Scientist: The target is a PIN domain-containing protein: MNEERYLLDNNALSHLTAPQRSSTFFYDRCHLPSEIVYEAQGYPDANEFKNVEYPTTSRVLSHLSAVMATVPADDISLVNLYSNKGAADPMLIACALDGMEEAASHLWGPTWVVVSNDHAVRAKATELGVESCTREEFLAKTKDQWK

The starting antibody Fv, numbered sequentially along its heavy (H:) and light (L:) chains, is: VH: EVQLVESGGGLVQPGGSLRLSCAASGFTSPISRDNWVRQAPGKGLEWVGEIKSEVFRGTTHYAESVKGRFTISRDDSKNSLYLQMNSLKTEDTAVYYCARIVPNRKTPNGKRLYGFPWGQGTTVTVSS VL: DIVMTQTPLSLSVTPGQPASISCKSSQSLVHSSGYTHLNWVLQKPGQSPQRLIYEVSNRFSGVPDRFSGSGSGTDFTLKISRVEAEDVGVYYCMQNLDGWTFGQGTKLEIK

In silico complex, binder last:
Amino acid sequence: MNEERYLLDNNALSHLTAPQRSSTFFYDRCHLPSEIVYEAQGYPDANEFKNVEYPTTSRVLSHLSAVMATVPADDISLVNLYSNKGAADPMLIACALDGMEEAASHLWGPTWVVVSNDHAVRAKATELGVESCTREEFLAKTKDQWK
Amino acid sequence: EVQLVESGGGLVQPGGSLRLSCAASGFTSPISRDNWVRQAPGKGLEWVGEIKSEVFRGTTHYAESVKGRFTISRDDSKNSLYLQMNSLKTEDTAVYYCARIVPNRKTPNGKRLYGFPWGQGTTVTVSS
Amino acid sequence: DIVMTQTPLSLSVTPGQPASISCKSSQSLVHSSGYTHLNWVLQKPGQSPQRLIYEVSNRFSGVPDRFSGSGSGTDFTLKISRVEAEDVGVYYCMQNLDGWTFGQGTKLEIK
């Protein structure tokens, strides 16, 4: 059984079909930060996304603060206030770090994987020891699991 | 494989100070939780405290028996863990081990395992 | 503080026979995530401690399958199905829910 947990950005979520979003795999292995759940209110199945929400706890926010502290003040590639994408993108990494901290306290756990086509997001994930992949890699890896 | 080596033990008088070091070699990771554990002569294991890696904001947590007297720190550039011991008491006489919780390999099905390596220990004797 | 109590404190076993060690905690070791924070550590004579079992029943890599852990909540057991000479040492249960606390240790000897 696949023991990986996937944190999806808006782009990755938008490329899932309705059958994929209603699958047991989606509910068991896919997760959305709270900001992505909020931004996805336009989906016909938006009410179901709370079932896969990665909750915004104080520990998640602490990780978000730490992630943002590593971003130079003049670097807008990770944070893009104009398109409103930047805040959600660092949150993916913060949630992954929270899951990793939890796994370290248990001496085992799932691998948390950030799914994003944004190179700045994947580069920051790598810098902080967080696994990441593109949407295309995610879909290829999981193609037989959407049941 | 991570290997841990403690150093800095020795004989010290009550009220004195001593700094222990733990050097890590082999696999390195920005993710770890580092611990000191001690064992008094003829006694069992006693946890001293923890420091988390910088990715987890370097937070510390201490056993009540050492709080205020001992300080755990890290130097990531040297891949090293330290225990600063002040106001030493005869009850602090023990072998001191470092123990690290660090990511290990991923299983074929994607489960992340964590290693739990221990060092060989360094002896601290507090005696007049 | 979470108190960990082991019984027996000493155990003498004929080679090939089973051994059983009990560990009880003063409070539940179940985290809100559902994980149970009970581990076992072995210290062989003249050596530093080494990992044995995590989360009640999971063996670390390289640990023989004659070692098994069980239990829930506050009551836990380590079993060795057939004791071998290399199993001699002191066995500690350890909680890592709130700081770390070790049991008193159980010394296993061959008779």

Colleague: All the structures and effects we discuss are computed predictions, plausible but unconfirmed by measurement.

Scientist: What does the first trial give, H: lysine 106 to valine in CDR-H3?

Colleague: It is predicted to be deleterious. H:Lys106 forms salt bridges with target Glu4 and Glu131 and rests against target Thr111. The variant cannot be placed reliably, but a short, uncharged valine presumably offers those acids little.

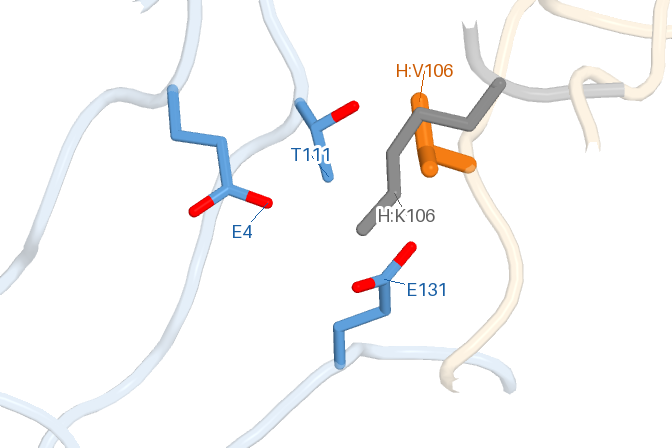
H: lysine 106 to valine, overlaid on the earlier pose, with the old side chain gray, the new one orange, and target Glu4, Thr111 and Glu131 blue. Each close-up shows one of several predicted models, with close polar atoms joined by dashes; the discussion ignores those that don't recur across predictions.

Scientist: What about H: glycine 110 to serine with H: tyrosine 114 to leucine, in the same loop?

Colleague: Predicted affinity falls. The H:Gly110 backbone hydrogen-bonds to target Thr111, while H:Tyr114 lies against target Ala103, Ala104 and Leu107 and bonds to the backbones of target Met100 and Leu107. No dependable pose emerges for the pair, and neither mutation can be singled out.

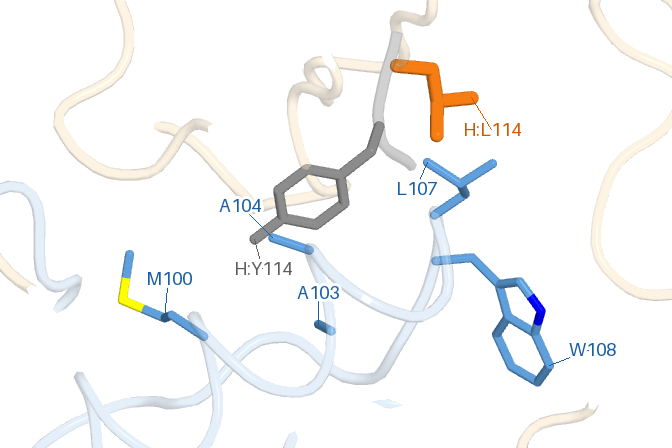
H: tyrosine 114 to leucine, overlaid on the earlier pose, with target Met100, Ala103, Ala104, Leu107 and Trp108.

Scientist: And H: asparagine 109 to threonine?

Colleague: That is a poorer predicted binder. H:Asn109, also in CDR-H3, hydrogen-bonds to the backbones of target Met1 and Glu3. Shorter, branched threonine may fit the target's N-terminus less well, though its own contacts are uncertain.

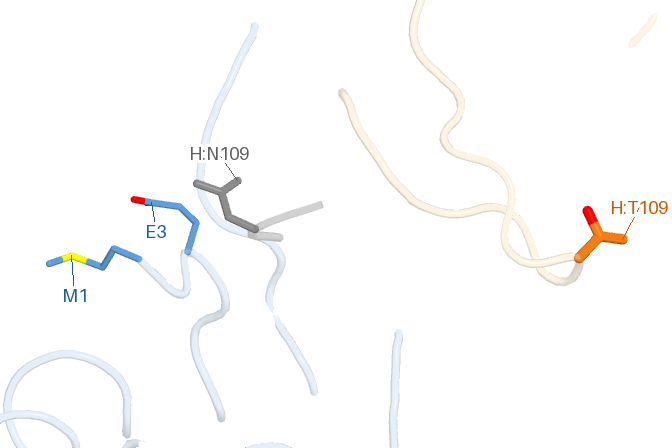
H: asparagine 109 to threonine, overlaid on the earlier pose, with target Met1 and Glu3.

Scientist: How does H: glycine 110 to histidine fare?

Colleague: It is predicted to be harmful. There is no trustworthy pose to inspect, but glycine's small size and flexibility may be what lets the backbone reach target Thr111. A ring could crowd that approach.

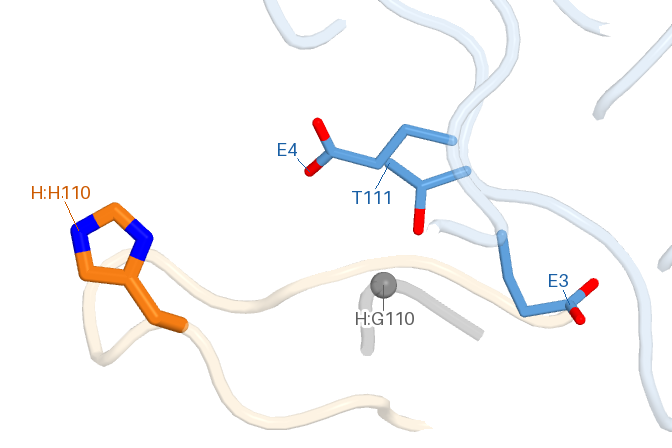
H: glycine 110 to histidine, overlaid on the earlier pose, with target Glu3, Glu4 and Thr111.

Scientist: What happens with H: lysine 106 to tyrosine?

Colleague: Predicted affinity falls. The binding geometry is unresolved. Tyrosine has more reach than valine but likewise lacks a positive charge for the target's glutamates, which suggests that size is no substitute.

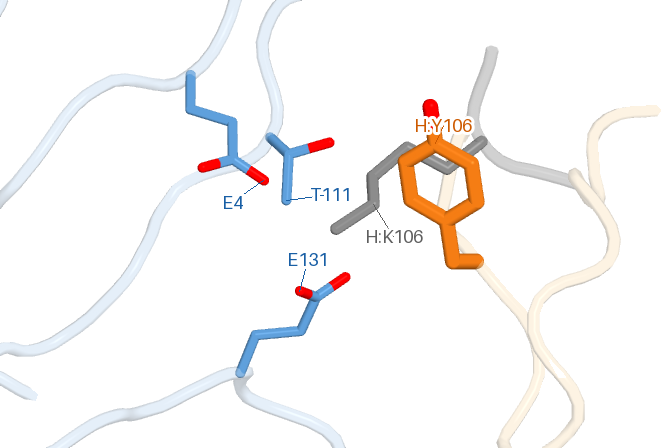
H: lysine 106 to tyrosine, overlaid on the earlier pose, with target Glu4, Thr111 and Glu131.

Scientist: And H: lysine 106 to asparagine?

Colleague: This too is predicted to be deleterious, with no reliable placement. Asparagine can hydrogen-bond but cannot form lysine's salt bridges, so polarity alone seems insufficient. The starting design remains the incumbent.

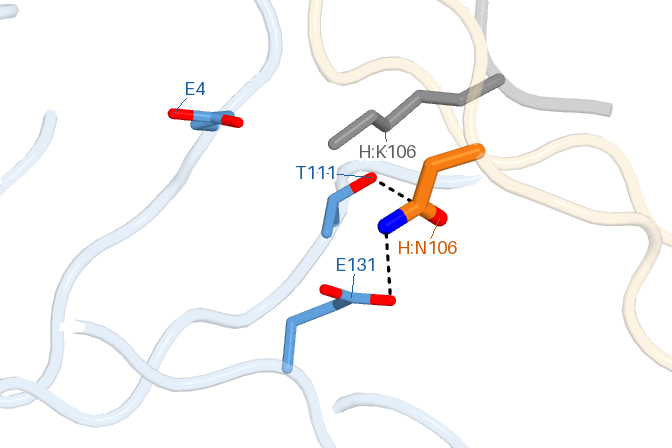
H: lysine 106 to asparagine, with target Glu4, Thr111 and Glu131.

Scientist: In CDR-H2, what does H: lysine 52 to tyrosine do?

Colleague: It is predicted to be neutral, and is not kept. Lysine forms a salt bridge with target Glu101, which tyrosine only grazes. H:Arg57 also pairs with that glutamate, perhaps making the lysine dispensable.

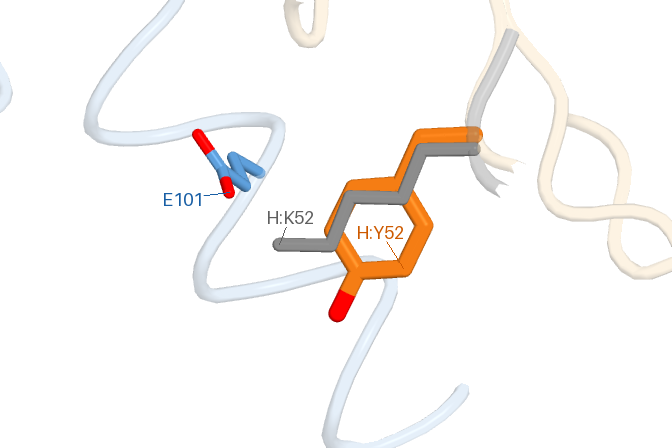
H: lysine 52 to tyrosine, with target Glu101.

Scientist: Back in CDR-H3, what about H: tyrosine 114 to asparagine?

Colleague: It is predicted to be harmless, though no gain, so the incumbent stays. Tyrosine's contacts give way to a faint brush with target Trp108, and the binder shifts. H:Lys106 loses its salt bridges and its contact with target Thr111. Meanwhile H:Ile31 meets target Gly129, H:Arg33 meets target Ala104, and H:Pro103 meets target Met100. This new packing may compensate, so the lysine's value could depend on the pose.

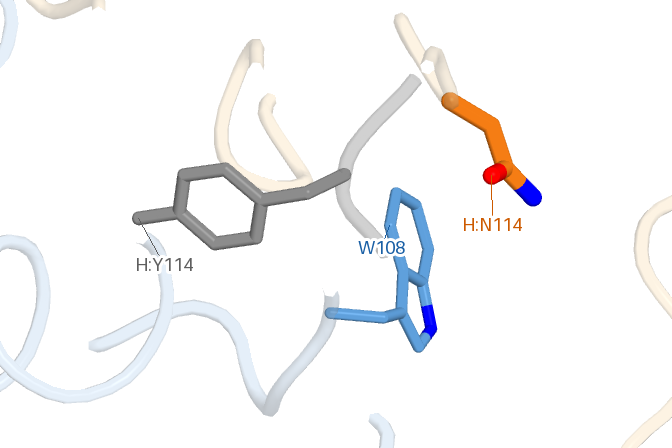
H: tyrosine 114 to asparagine, with the old binder overlaid on the new pose beside target Trp108.

Scientist: How does H: lysine 111 to arginine compare?

Colleague: It is predicted to be beneficial, and becomes the incumbent. This CDR-H3 position still lies against target Glu3 and Trp108, and now adds a salt bridge to that glutamate. Arginine's longer reach and broad charged group probably help it engage the acid while staying beside the ring. H:Arg33 also gains contact with target Ala104.

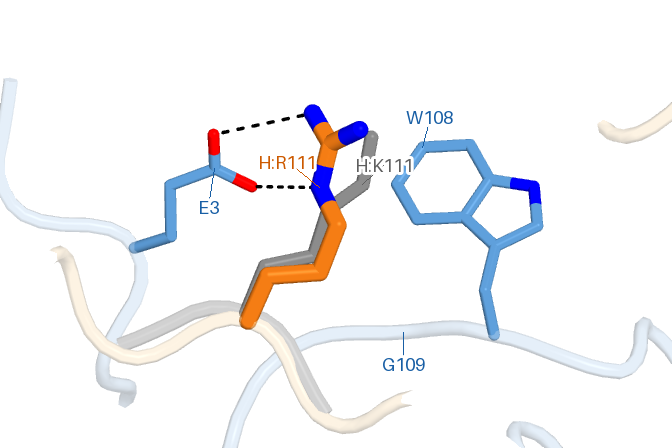
H: lysine 111 to arginine, with target Glu3, Trp108 and Gly109.

Scientist: From there, what about H: glycine 110 to glutamate with H: arginine 111 to alanine?

Colleague: Predicted affinity falls sharply. The variant has no convincing pose. Alanine removes the side chain that engages target Glu3 and Trp108, while glutamate brings bulk and negative charge near an acidic patch. Either could hurt, and this trial does not separate them.

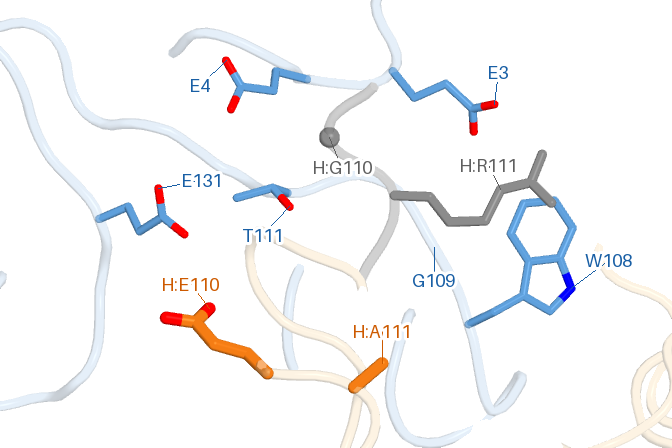
H: glycine 110 to glutamate and H: arginine 111 to alanine, overlaid on the earlier pose, with target Glu3, Glu4, Trp108, Thr111 and Glu131.

Scientist: What follows from H: arginine 105 to glutamate with H: arginine 112 to glutamine, both in CDR-H3?

Colleague: The pair is predicted to be helpful, and both carry forward. Neither residue at H:105 touches the target consistently. H:Gln112 keeps the backbone hydrogen bond to target Gly109 but gives up arginine's salt bridge with target Glu131. The bond from H:Asn109 to the target Met1 backbone, seen in the starting design, returns. The loop may settle differently, but the contacts do not clearly explain the gain or assign it to either mutation.

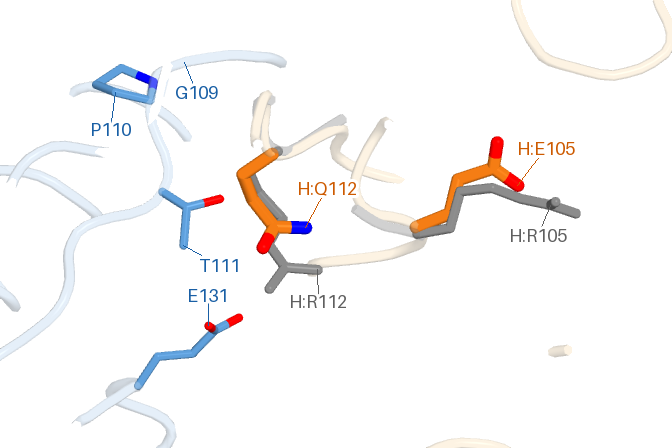
H: arginine 105 to glutamate and H: arginine 112 to glutamine, with target Gly109, Pro110, Thr111 and Glu131.

Scientist: And H: valine 102 to glutamine, in that same loop?

Colleague: Predicted affinity rises, making this the incumbent. Neither side chain has a persistent partner on the target, so the contacts leave the result unexplained.

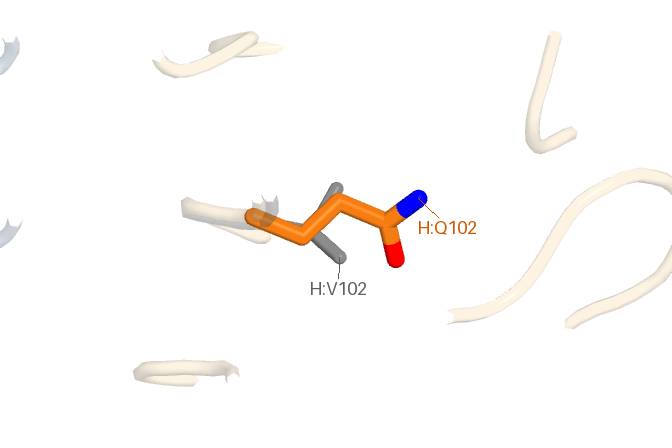
H: valine 102 to glutamine, with no target residue near enough to draw.

Scientist: What about H: lysine 106 to glycine with L: tyrosine 35 to leucine?

Colleague: That is a far poorer predicted binder. In CDR-L1, leucine keeps tyrosine's contacts with target His106 and Trp108, whereas glycine loses lysine's salt bridges and packing. H:Arg33 also leaves target Ala104 and Ser105, and H:Asn109 loses its bond to target Met1. New contacts from H:Thr107 to target Thr111 and from L:Glu55 to target His106 apparently cannot compensate. Earlier trials make the lysine a suspect, but the leucine may contribute.

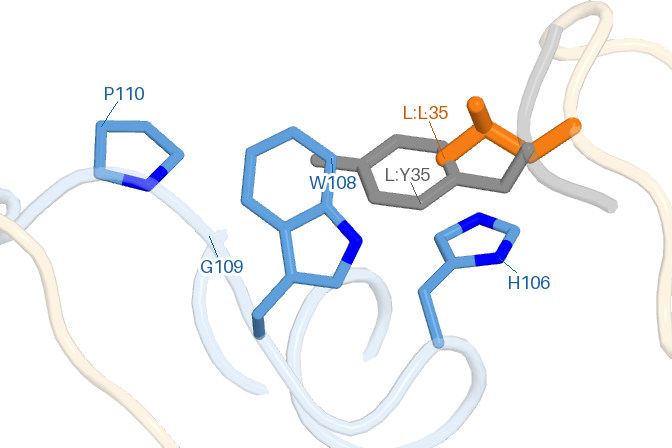
L: tyrosine 35 to leucine, with target His106, Trp108, Gly109 and Pro110.

Scientist: In CDR-H1, how does H: isoleucine 31 to glutamate fare?

Colleague: It is predicted to be harmful, and the incumbent stands. Both side chains touch target Met100, but H:Val55 loses contact with target Leu128. A carboxylate probably suits this nonpolar patch poorly, since it must shed water without gaining a charged partner.

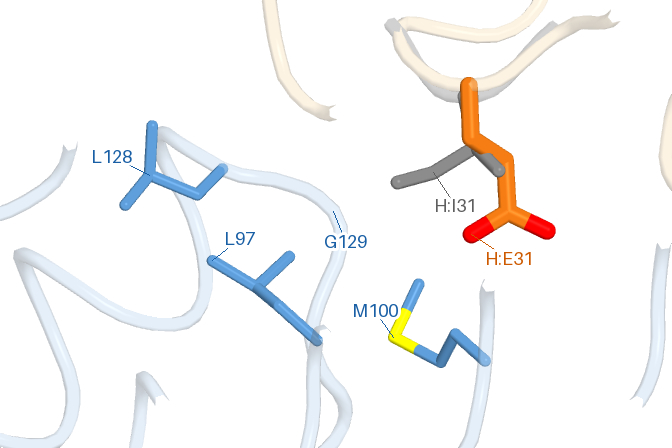
H: isoleucine 31 to glutamate, with target Leu97, Met100, Leu128 and Gly129.

Scientist: Which design is best overall?

Colleague: The one combining H: valine 102 to glutamine, H: arginine 105 to glutamate, H: lysine 111 to arginine and H: arginine 112 to glutamine. It is a far better predicted binder than the start, with a confidently modelled interface: VH: EVQLVESGGGLVQPGGSLRLSCAASGFTSPISRDNWVRQAPGKGLEWVGEIKSEVFRGTTHYAESVKGRFTISRDDSKNSLYLQMNSLKTEDTAVYYCARIQPNEKTPNGRQLYGFPWGQGTTVTVSS VL: DIVMTQTPLSLSVTPGQPASISCKSSQSLVHSSGYTHLNWVLQKPGQSPQRLIYEVSNRFSGVPDRFSGSGSGTDFTLKISRVEAEDVGVYYCMQNLDGWTFGQGTKLEIK

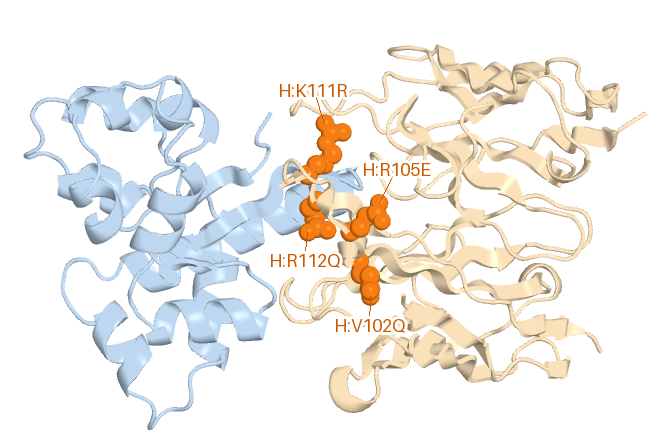
The final complex, with the target pale blue, the binder pale orange, and side chains that differ from the start as orange spheres.

Scientist: So what does this target want from a binder?

Colleague: The predictions favor well-placed positive charges in CDR-H3: H:Lys106 for target Glu4 and Glu131, and H:Arg111 for target Glu3. Alongside them, H:Asn109, H:Gly110 and H:Gln112 pair with the target's backbone. H:Tyr114 and the light chain's aromatic residues cover target His106, Leu107 and Trp108, although asparagine is tolerated at H:114 in a shifted pose. H:Phe56 and H:Arg57 engage target His63 and Glu101, and nonpolar H:Ile31 suits target Met100.

Not every salt bridge appears necessary: the one from H:Lys52 is expendable, and the favored loop carries H:Gln112 together with H:Glu105 and H:Gln102. The predictions argue against uncharged residues at H:106, threonine at H:109, bulk at H:110 and an acid at H:31.